# Designing a minibinder against an AraC/XylS-type helix-turn-helix protein

A tryptophan near the start of the chain stands out on the surface of this target, an HTH araC/xylS-type domain-containing protein. The sequence shown may be just one domain of it. The binder is a 65-residue miniprotein with two helices. Nothing here is measured: every structure and every effect on binding comes from a computer prediction.

Target sequence: MPAPAEQWASSHGSALVARVLRLIQSDPVRFARLDELTATLHMSERTLRRKLAALGTSFQALLDQARHQQSLHLLHDTRLSISMIAERLGFAESASFRHAFARWTGKRPSDLRR

Starting binder: MSSRSMEDFTELFLALVEKEMARLAAAREGGGEEESEEEEREERRRIWKEANRRLNRFFLLYYSS

Predicted structure:
Amino acid sequence: MPAPAEQWASSHGSALVARVLRLIQSDPVRFARLDELTATLHMSERTLRRKLAALGTSFQALLDQARHQQSLHLLHDTRLSISMIAERLGFAESASFRHAFARWTGKRPSDLRR
Amino acid sequence: MSSRSMEDFTELFLALVEKEMARLAAAREGGGEEESEEEEREERRRIWKEANRRLNRFFLLYYSS
């Protein structure tokens, strides 16, 4: 029998959110593009947007969450430059990553490397 | 703390969301208050934001220690 948490996750759509987050984390550059994500999920953009909105979230919110989590791991566990981290997370420019990071943490990426 | 920390954080995030959604469901049953679809959706948005905020604060405290 599945565990109660797994049953709750299925009935509340947490499985969809988990899958979206794991896909983004597996290839942040590719899955920052909504058309790539929806193709992999085998659903339309409208259907995904509707399902996520019903759960109280959105694709952009989940992308931000995944990028935030992964940035913390990359800053802590690797020696990649800030520029390289931004590129790996699918940001077009490192300035965009720095602004997002400040929004998420109140800190500069360099502050976590001191 | 290794590369599997990213998967651990996703699981923690979802566990926090699950806990808060269960709390909301229990409160609604106990209160008997009528809610519109819009109000329910907004409350779910708040739960997702709060879970994200708690996870980020936990990670920042861990990373700063």

Each variant makes one or two replacements in the binder and is compared with the parent sequence, meaning the best design up to that point.

## Positions along the two helices

The starting binder has no reliable placement on the target, so its L60 and Y63, near the end of helix 2, have no known partners. If we make L60M and Y63M, do we lose predicted affinity?

Result: No, it stays about the same. Two flexible methionines leave the placement uncertain, which tells us little about either position. The parent sequence stays.

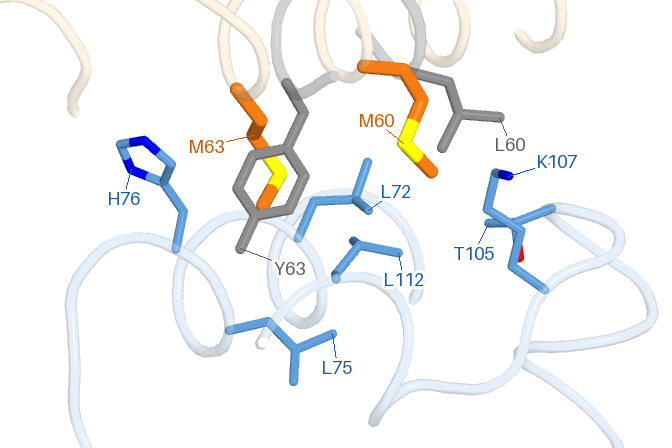
L60M and Y63M with target L72, H76, T105 and L112; old side chains are gray, new ones orange and target residues blue. The close-ups each come from a single predicted structure, whose polar contacts are dashed; a bond that most other predictions lack is treated as absent in the text.

Binder R45, in helix 2, likewise has no established contacts. Is modelled binding gained or reduced with R45H?

Result: Neither; it is essentially unchanged. Trading a long, positive side chain for a mostly neutral ring does not settle the binder on the target, and H45 is not kept.

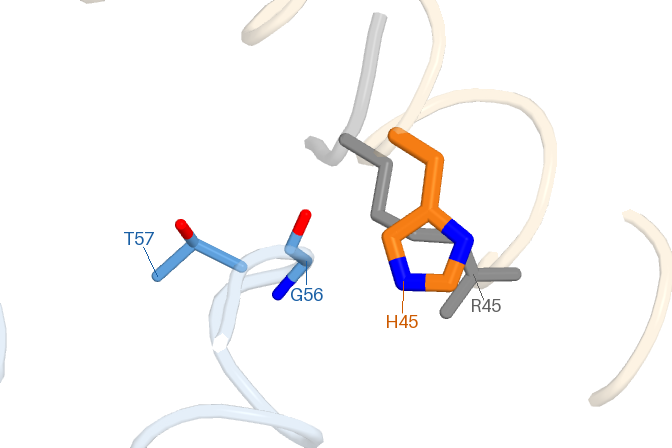
R45H with target G56 and T57.

Binder E18 lies in helix 1, also without a known partner. Does the E18I variant lose predicted affinity for the target?

Result: No, it is roughly level with the parent sequence. A hydrophobic side chain in place of the acid still gives no dependable arrangement, so E18 remains.

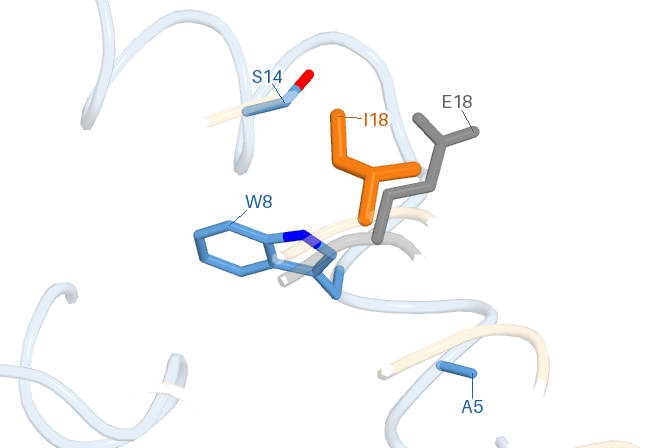
E18I with target A5, W8 and S14.

Neither binder R4, in the opening loop, nor W48, in helix 2, has contacts that can be trusted. Which direction does computed binding move with R4F and W48M?

Result: Sharply upward, and this variant becomes the parent sequence. The binder now has a well-defined position, with M48 resting on target V17 and T57 and F4 just grazing target H73. A slim, flexible methionine may fit where a rigid tryptophan cannot, although the credit cannot be divided between the replacements.

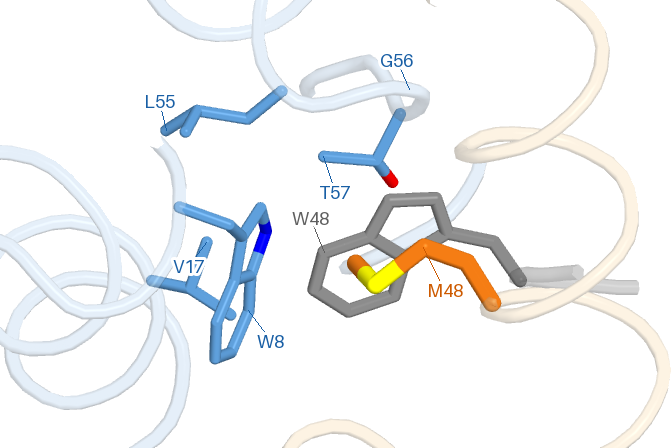
W48M with target W8, V17, L55, G56 and T57.

## The middle of the binding face

In helix 2, binder R44 lies against target W8 and L55 and hydrogen-bonds to the backbone of A54. Binder N56 touches and hydrogen-bonds to target H68. Can R44Q with N56H be regarded as beneficial for predicted engagement of the target?

Result: No, the pair is strongly detrimental and is dropped. The binder no longer finds a reliable position. Glutamine has less reach than arginine, and a histidine ring might crowd target H68, but either change could be responsible.

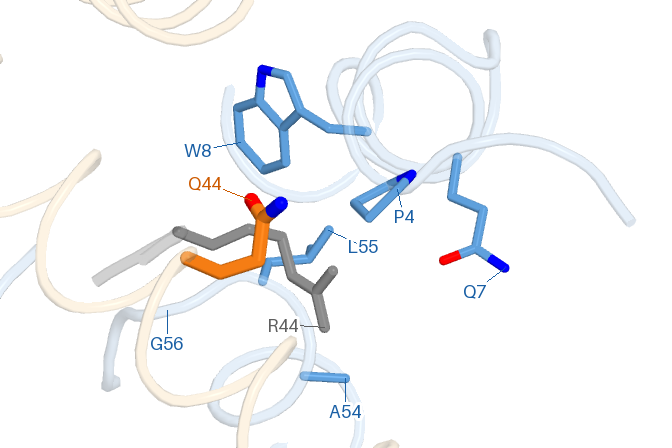
R44Q with target W8, A54, L55 and G56.

Binder L14, in helix 1, sits on target V17 and A18. Binder L60, in helix 2, nestles among target T105, K107 and L112. Is the combination of L14Y and L60D expected to be affinity-enhancing or affinity-reducing?

Result: Expected to be greatly reducing, so both leucines stay. The placement becomes uncertain. Tyrosine may be too large for its spot, while aspartate puts a charge where leucine offered a nonpolar surface.

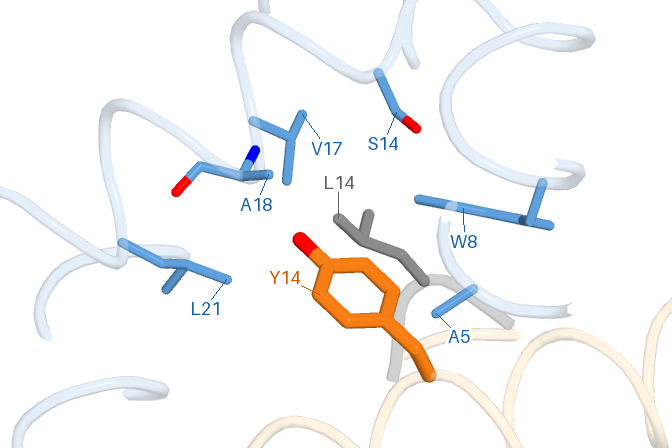
L14Y with target W8, S14, V17 and A18.

Binder F13, in helix 1, touches target L21 and Q65, while E40, in helix 2, has no consistent partner. If we make F13V and E40H, do we lose predicted affinity?

Result: Yes, it falls steeply, and the variant is set aside. The model cannot place it with confidence. Shrinking the ring to a valine plausibly leaves a gap at the interface, though E40H may contribute.

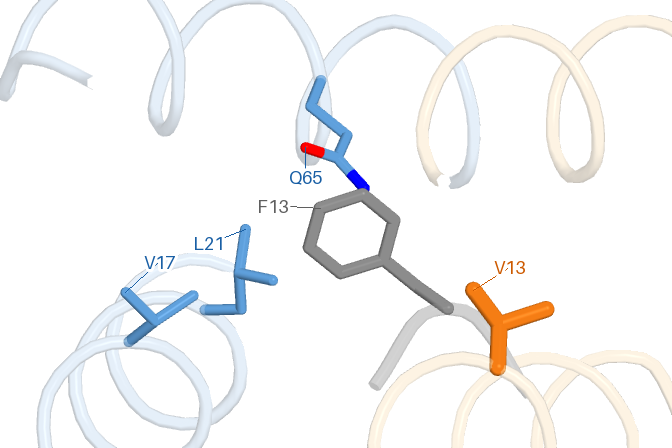
F13V with target V17, L21 and Q65.

In helix 2, binder N52 rests against target Q65, and binder L55 only brushes target Q69. Is modelled binding gained or reduced with N52R and L55A?

Result: Reduced by a wide margin, and neither is kept. R52 still meets target Q65, while A55 has no lasting contact. These small differences do not explain so large a drop, although a long, charged arginine may be hard to accommodate here.

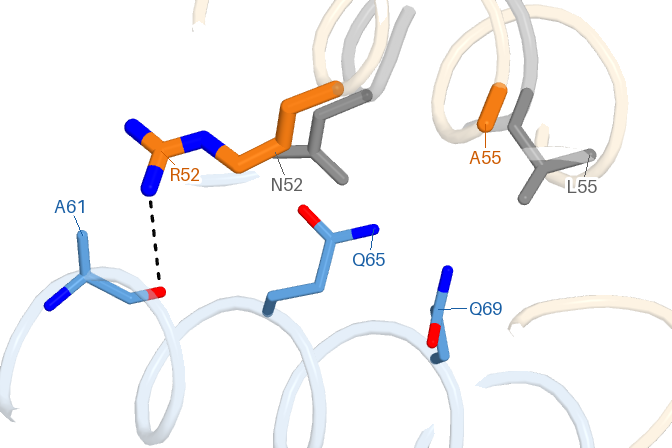
N52R and L55A with target A61, Q65 and Q69.

A single replacement can also be made at binder N52, the neighbour of target Q65. Does the N52L variant lose predicted affinity for the target?

Result: Yes, a great deal is lost, along with any reliable placement, so N52 stays. Leucine is close to asparagine in size but has no side-chain hydrogen-bonding groups. This suggests that the spot beside the target's glutamine needs polarity as well as fit.

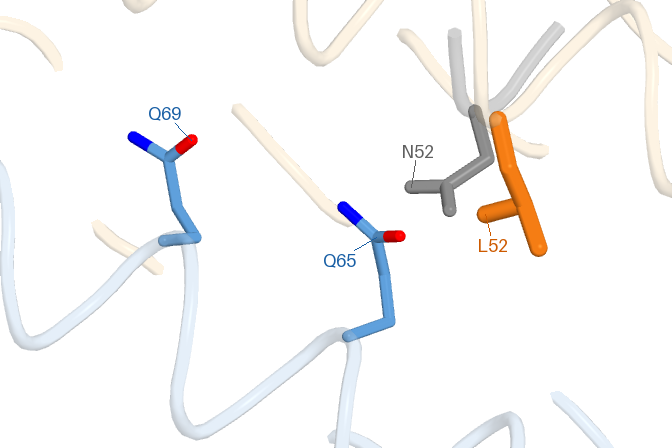
N52L with target Q65 and Q69.

## The start of helix 1 and the end of helix 2

Binder F9, in helix 1, lays its ring against target Q69. Which direction does computed binding move with F9Y?

Result: Clearly upward, and Y9 joins the parent sequence. The ring keeps its contact with target Q69, and the tyrosine now hydrogen-bonds to target Q65. The added hydroxyl is the likely source of the gain, since it supplies a polar partner without sacrificing the packing.

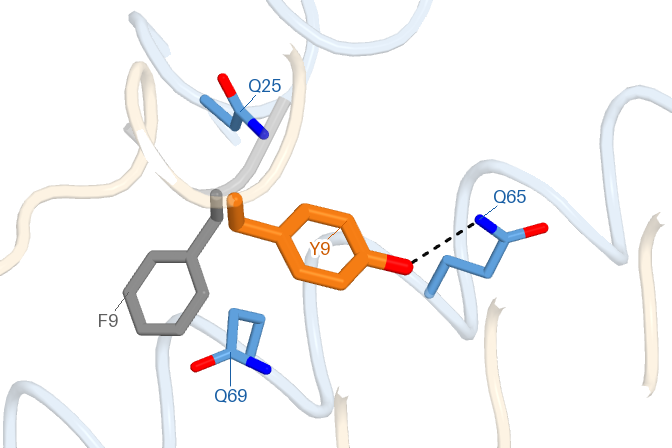
F9Y with target Q25, Q65 and Q69.

At the end of helix 2, binder Y63 lies across target L72, H73 and H76. Can Y63W be regarded as beneficial for predicted engagement of the target?

Result: No, it is highly detrimental, and Y63 is retained. W63 touches target L72 and H76 but misses H73. Far away, binder R41 leaves target A53 and binder L14 reaches target S14. The larger ring may nudge the whole binder out of its best fit.

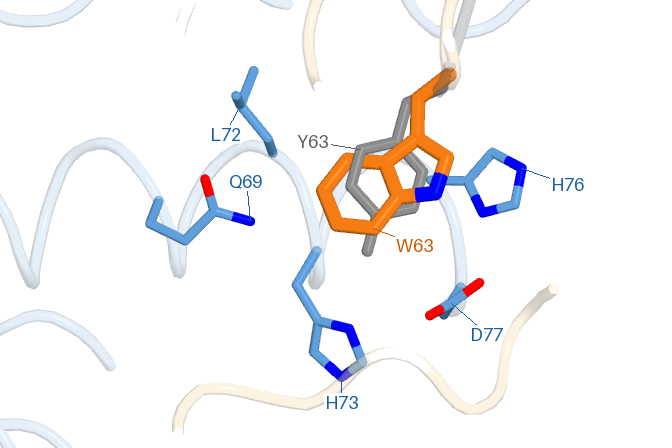
Y63W with target L72, H73 and H76.

One turn earlier, binder L60 still sits among target T105, K107 and L112. Is L60K expected to be affinity-enhancing or affinity-reducing?

Result: Expected to be strongly reducing, so it is not adopted. K60 hydrogen-bonds to the backbone of target T105 but gives up the leucine's packing, and its positive charge may be unwelcome near target K107. Together with the earlier aspartate variant, this suggests a preference for a nonpolar side chain.

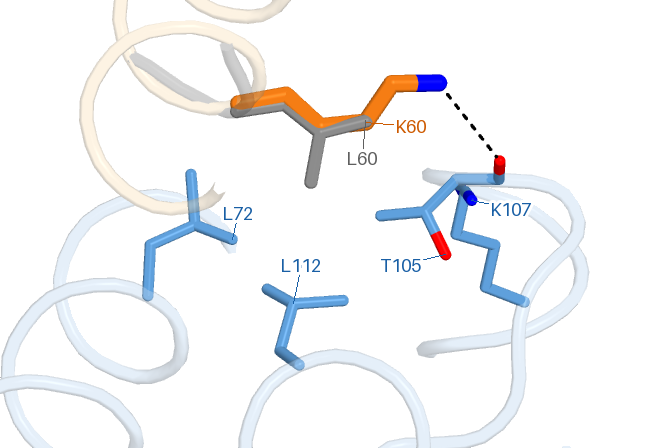
L60K with target L72, T105, K107 and L112.

In helix 1, binder M6 touches target Q25 and Q70, and binder L14 now contacts target W8, V17 and A18. If we make M6F and L14F, do we lose predicted affinity?

Result: Yes, it falls a long way, and the parent sequence is unchanged. F6 meets target Q25 and Q69. F14 keeps the leucine's partners and adds target S14, but binder T10 loses target L21. The extra bulk may prop helix 1 away from the surface.

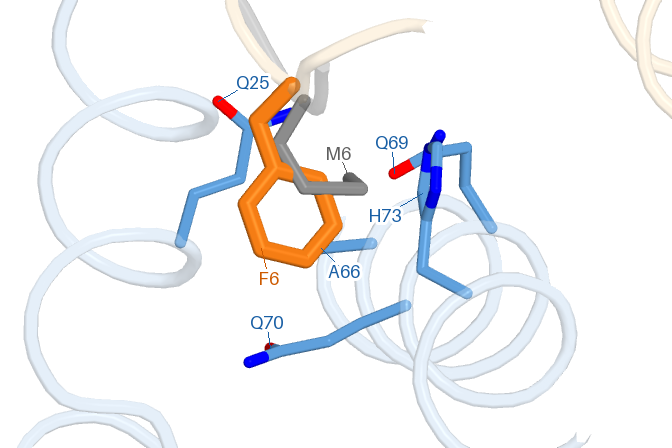
M6F with target Q25, A66, Q69 and Q70.

Binder M6 again starts against target Q25 and Q70. One turn along, binder T10 rests on target A18 and L21 and hydrogen-bonds to Q25. Is modelled binding gained or reduced with M6F and T10V?

Result: Plainly gained, and both enter the parent sequence. F6 spreads over target L21, Q25, A66, Q69 and Q70. V10 gives up the hydrogen bond but stays on target A18 and L21, nonpolar neighbours that should suit valine. Binder L14 and E18 now reach target S14, while binder M48 leaves target V17 and binder Y63 leaves target H73.

The gain belongs to the pair. Since M6F appears in both this variant and the previous one, L14F becomes the likelier cause of that loss, though F6 might instead depend on V10.

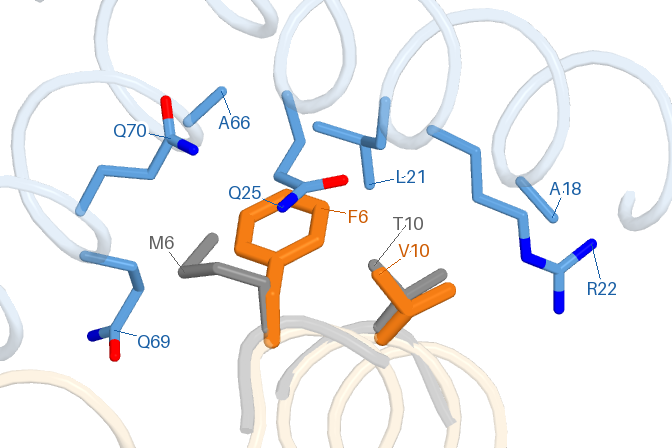
M6F and T10V with target A18, L21, Q25, A66, Q69 and Q70.

## The polar patch and the margins

Binder N52 still rests against target Q65. Does the N52A variant lose predicted affinity for the target?

Result: Yes, the loss is large, and N52 is kept. The binder adopts a different arrangement, with A52 against target Q69. Arginine, leucine and alanine all appear in much poorer variants, so asparagine's combination of modest size and polarity probably matters.

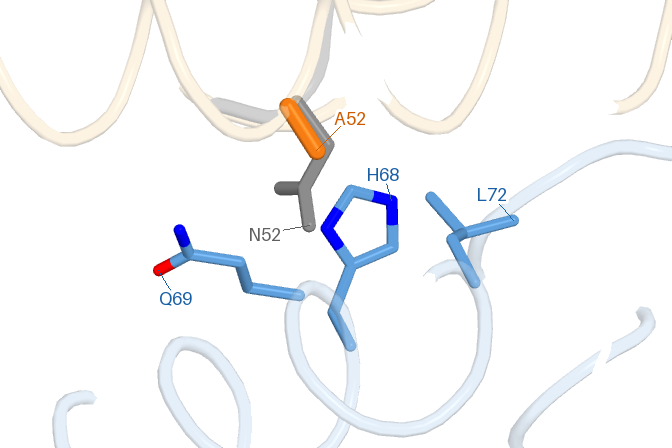
N52A with target H68, Q69 and L72, the parent binder overlaid on the variant's pose.

In helix 1, binder E7 forms a salt bridge with target R22. In helix 2, binder N56 touches target H68 and hydrogen-bonds to both H68 and Q69. Which direction does computed binding move with E7M and N56L?

Result: Downward, by a clear margin, so neither is carried forward. M7 still lies against target R22, and L56 against target H68 and Q69, but the salt bridge and hydrogen bonds are gone. Nonpolar contact seems a poor substitute at one or both positions.

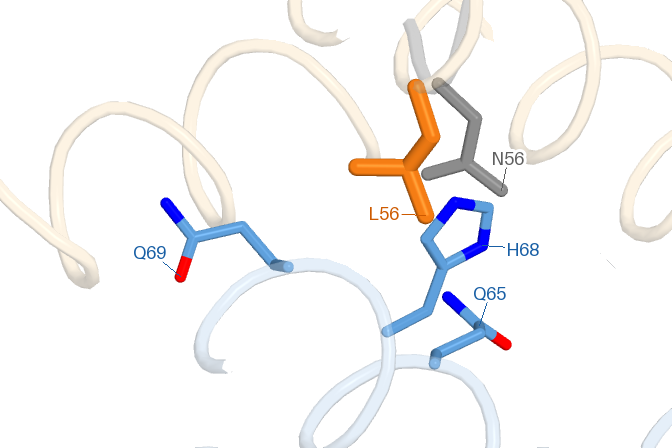
N56L with target Q65, H68 and Q69.

Late in helix 2, binder F59 leans on target Q69, and binder Y63 on target L72 and H76. Can F59E with Y63I be regarded as beneficial for predicted engagement of the target?

Result: No, the pair is severely detrimental and is discarded. The binder's placement is no longer reliable. Removing both flat rings probably leaves this end of the helix with too little to rest on, though their separate shares are unknown.

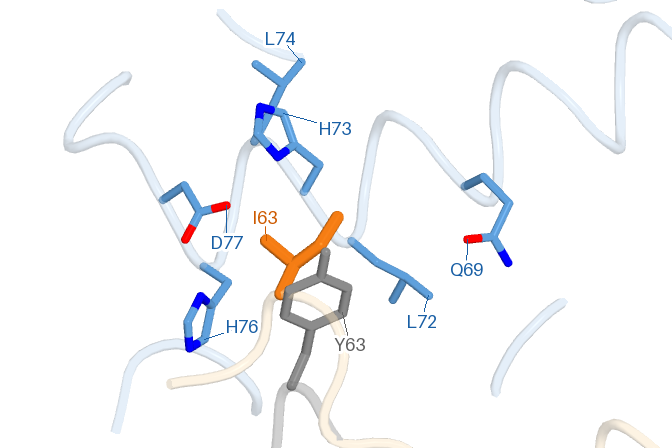
Y63I with target L72, H73 and H76, the variant overlaid on the parent's pose.

Binder R44 hydrogen-bonds to the backbone of target A54 and touches target L55, while binder N56 hydrogen-bonds to target H68 and Q69. Is the combination of R44A and N56D expected to be affinity-enhancing or affinity-reducing?

Result: Expected to be neither, so the parent sequence stands. A44 only skims target A54, L55 and G56, and D56 touches target H68 without the hydrogen bonds. New contacts may compensate: binder N52 hydrogen-bonds to target Q65, binder Y9 packs against it, and binder Y63 regains target H73.

The original hydrogen bonds at positions 44 and 56 thus appear dispensable. The earlier loss with R44Q and N56H may have more to do with poor fit.

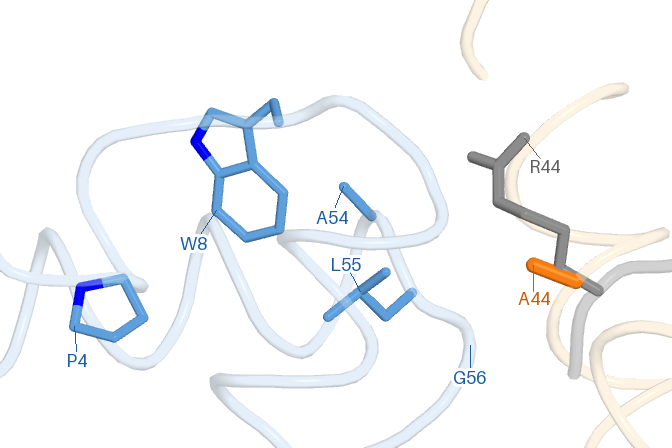
R44A with target P4, W8, A54, L55 and G56.

Binder E11 and K19, both in helix 1, make no lasting contact with the target. If we make E11K and K19E, do we lose predicted affinity?

Result: No, it is about the same, and the swap is not adopted. Both new side chains stay clear of the target, which probably explains the tolerance. Binder E18 loses its packing against target W8 at no evident cost.

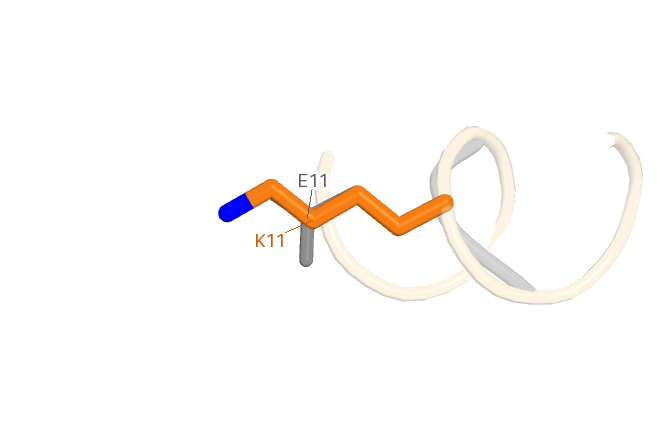
E11K, with no target residue close enough to be drawn.

## The whole interface

The best design carries R4F, M6F, F9Y, T10V and W48M. It is predicted to bind far better than the starting sequence, and its interface is modelled with confidence.

Final binder: MSSFSFEDYVELFLALVEKEMARLAAAREGGGEEESEEEEREERRRIMKEANRRLNRFFLLYYSS

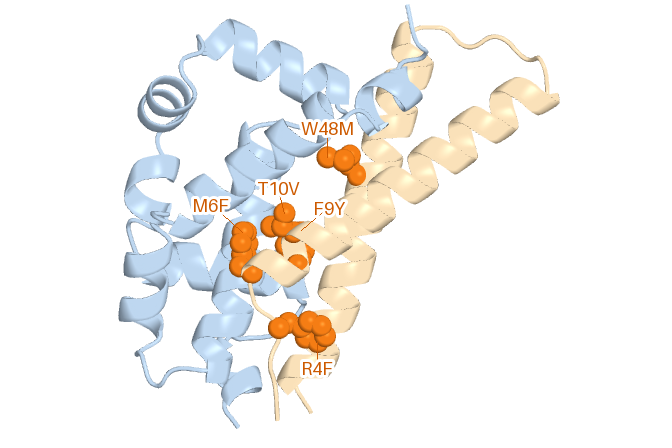
The final complex, with the target pale blue, the binder pale orange and side chains that differ from the start shown as orange spheres.

The predictions favor nonpolar side chains of the right size along the target's W8, V17, A18 and L21. Binder F6 and V10 cover target L21, binder L14 lies on target V17 and A18, and binder L14, V17, M21 and M48 gather around target W8. Both variants with an aromatic ring at binder position 14 fare badly, as does the one that shrinks binder F13, although each includes another replacement.

Around target Q65, H68 and Q69, the predictions favor well-fitted polar groups. Binder Y9 offers both a ring and a hydrogen bond, and position 52 prefers asparagine to everything else tried. Position 56 appears to accept asparagine or aspartate, while the variants with histidine or leucine there do worse. Binder E7 pairs with target R22 and seems worth keeping, though it is never changed alone.

At the end of helix 2, the predictions favor binder F59 against target Q69, L60 among target T105, K107 and L112, and Y63 on target L72 and H76. The changes to avoid are a charge at position 60, tryptophan at 63, and the removal of both rings at 59 and 63.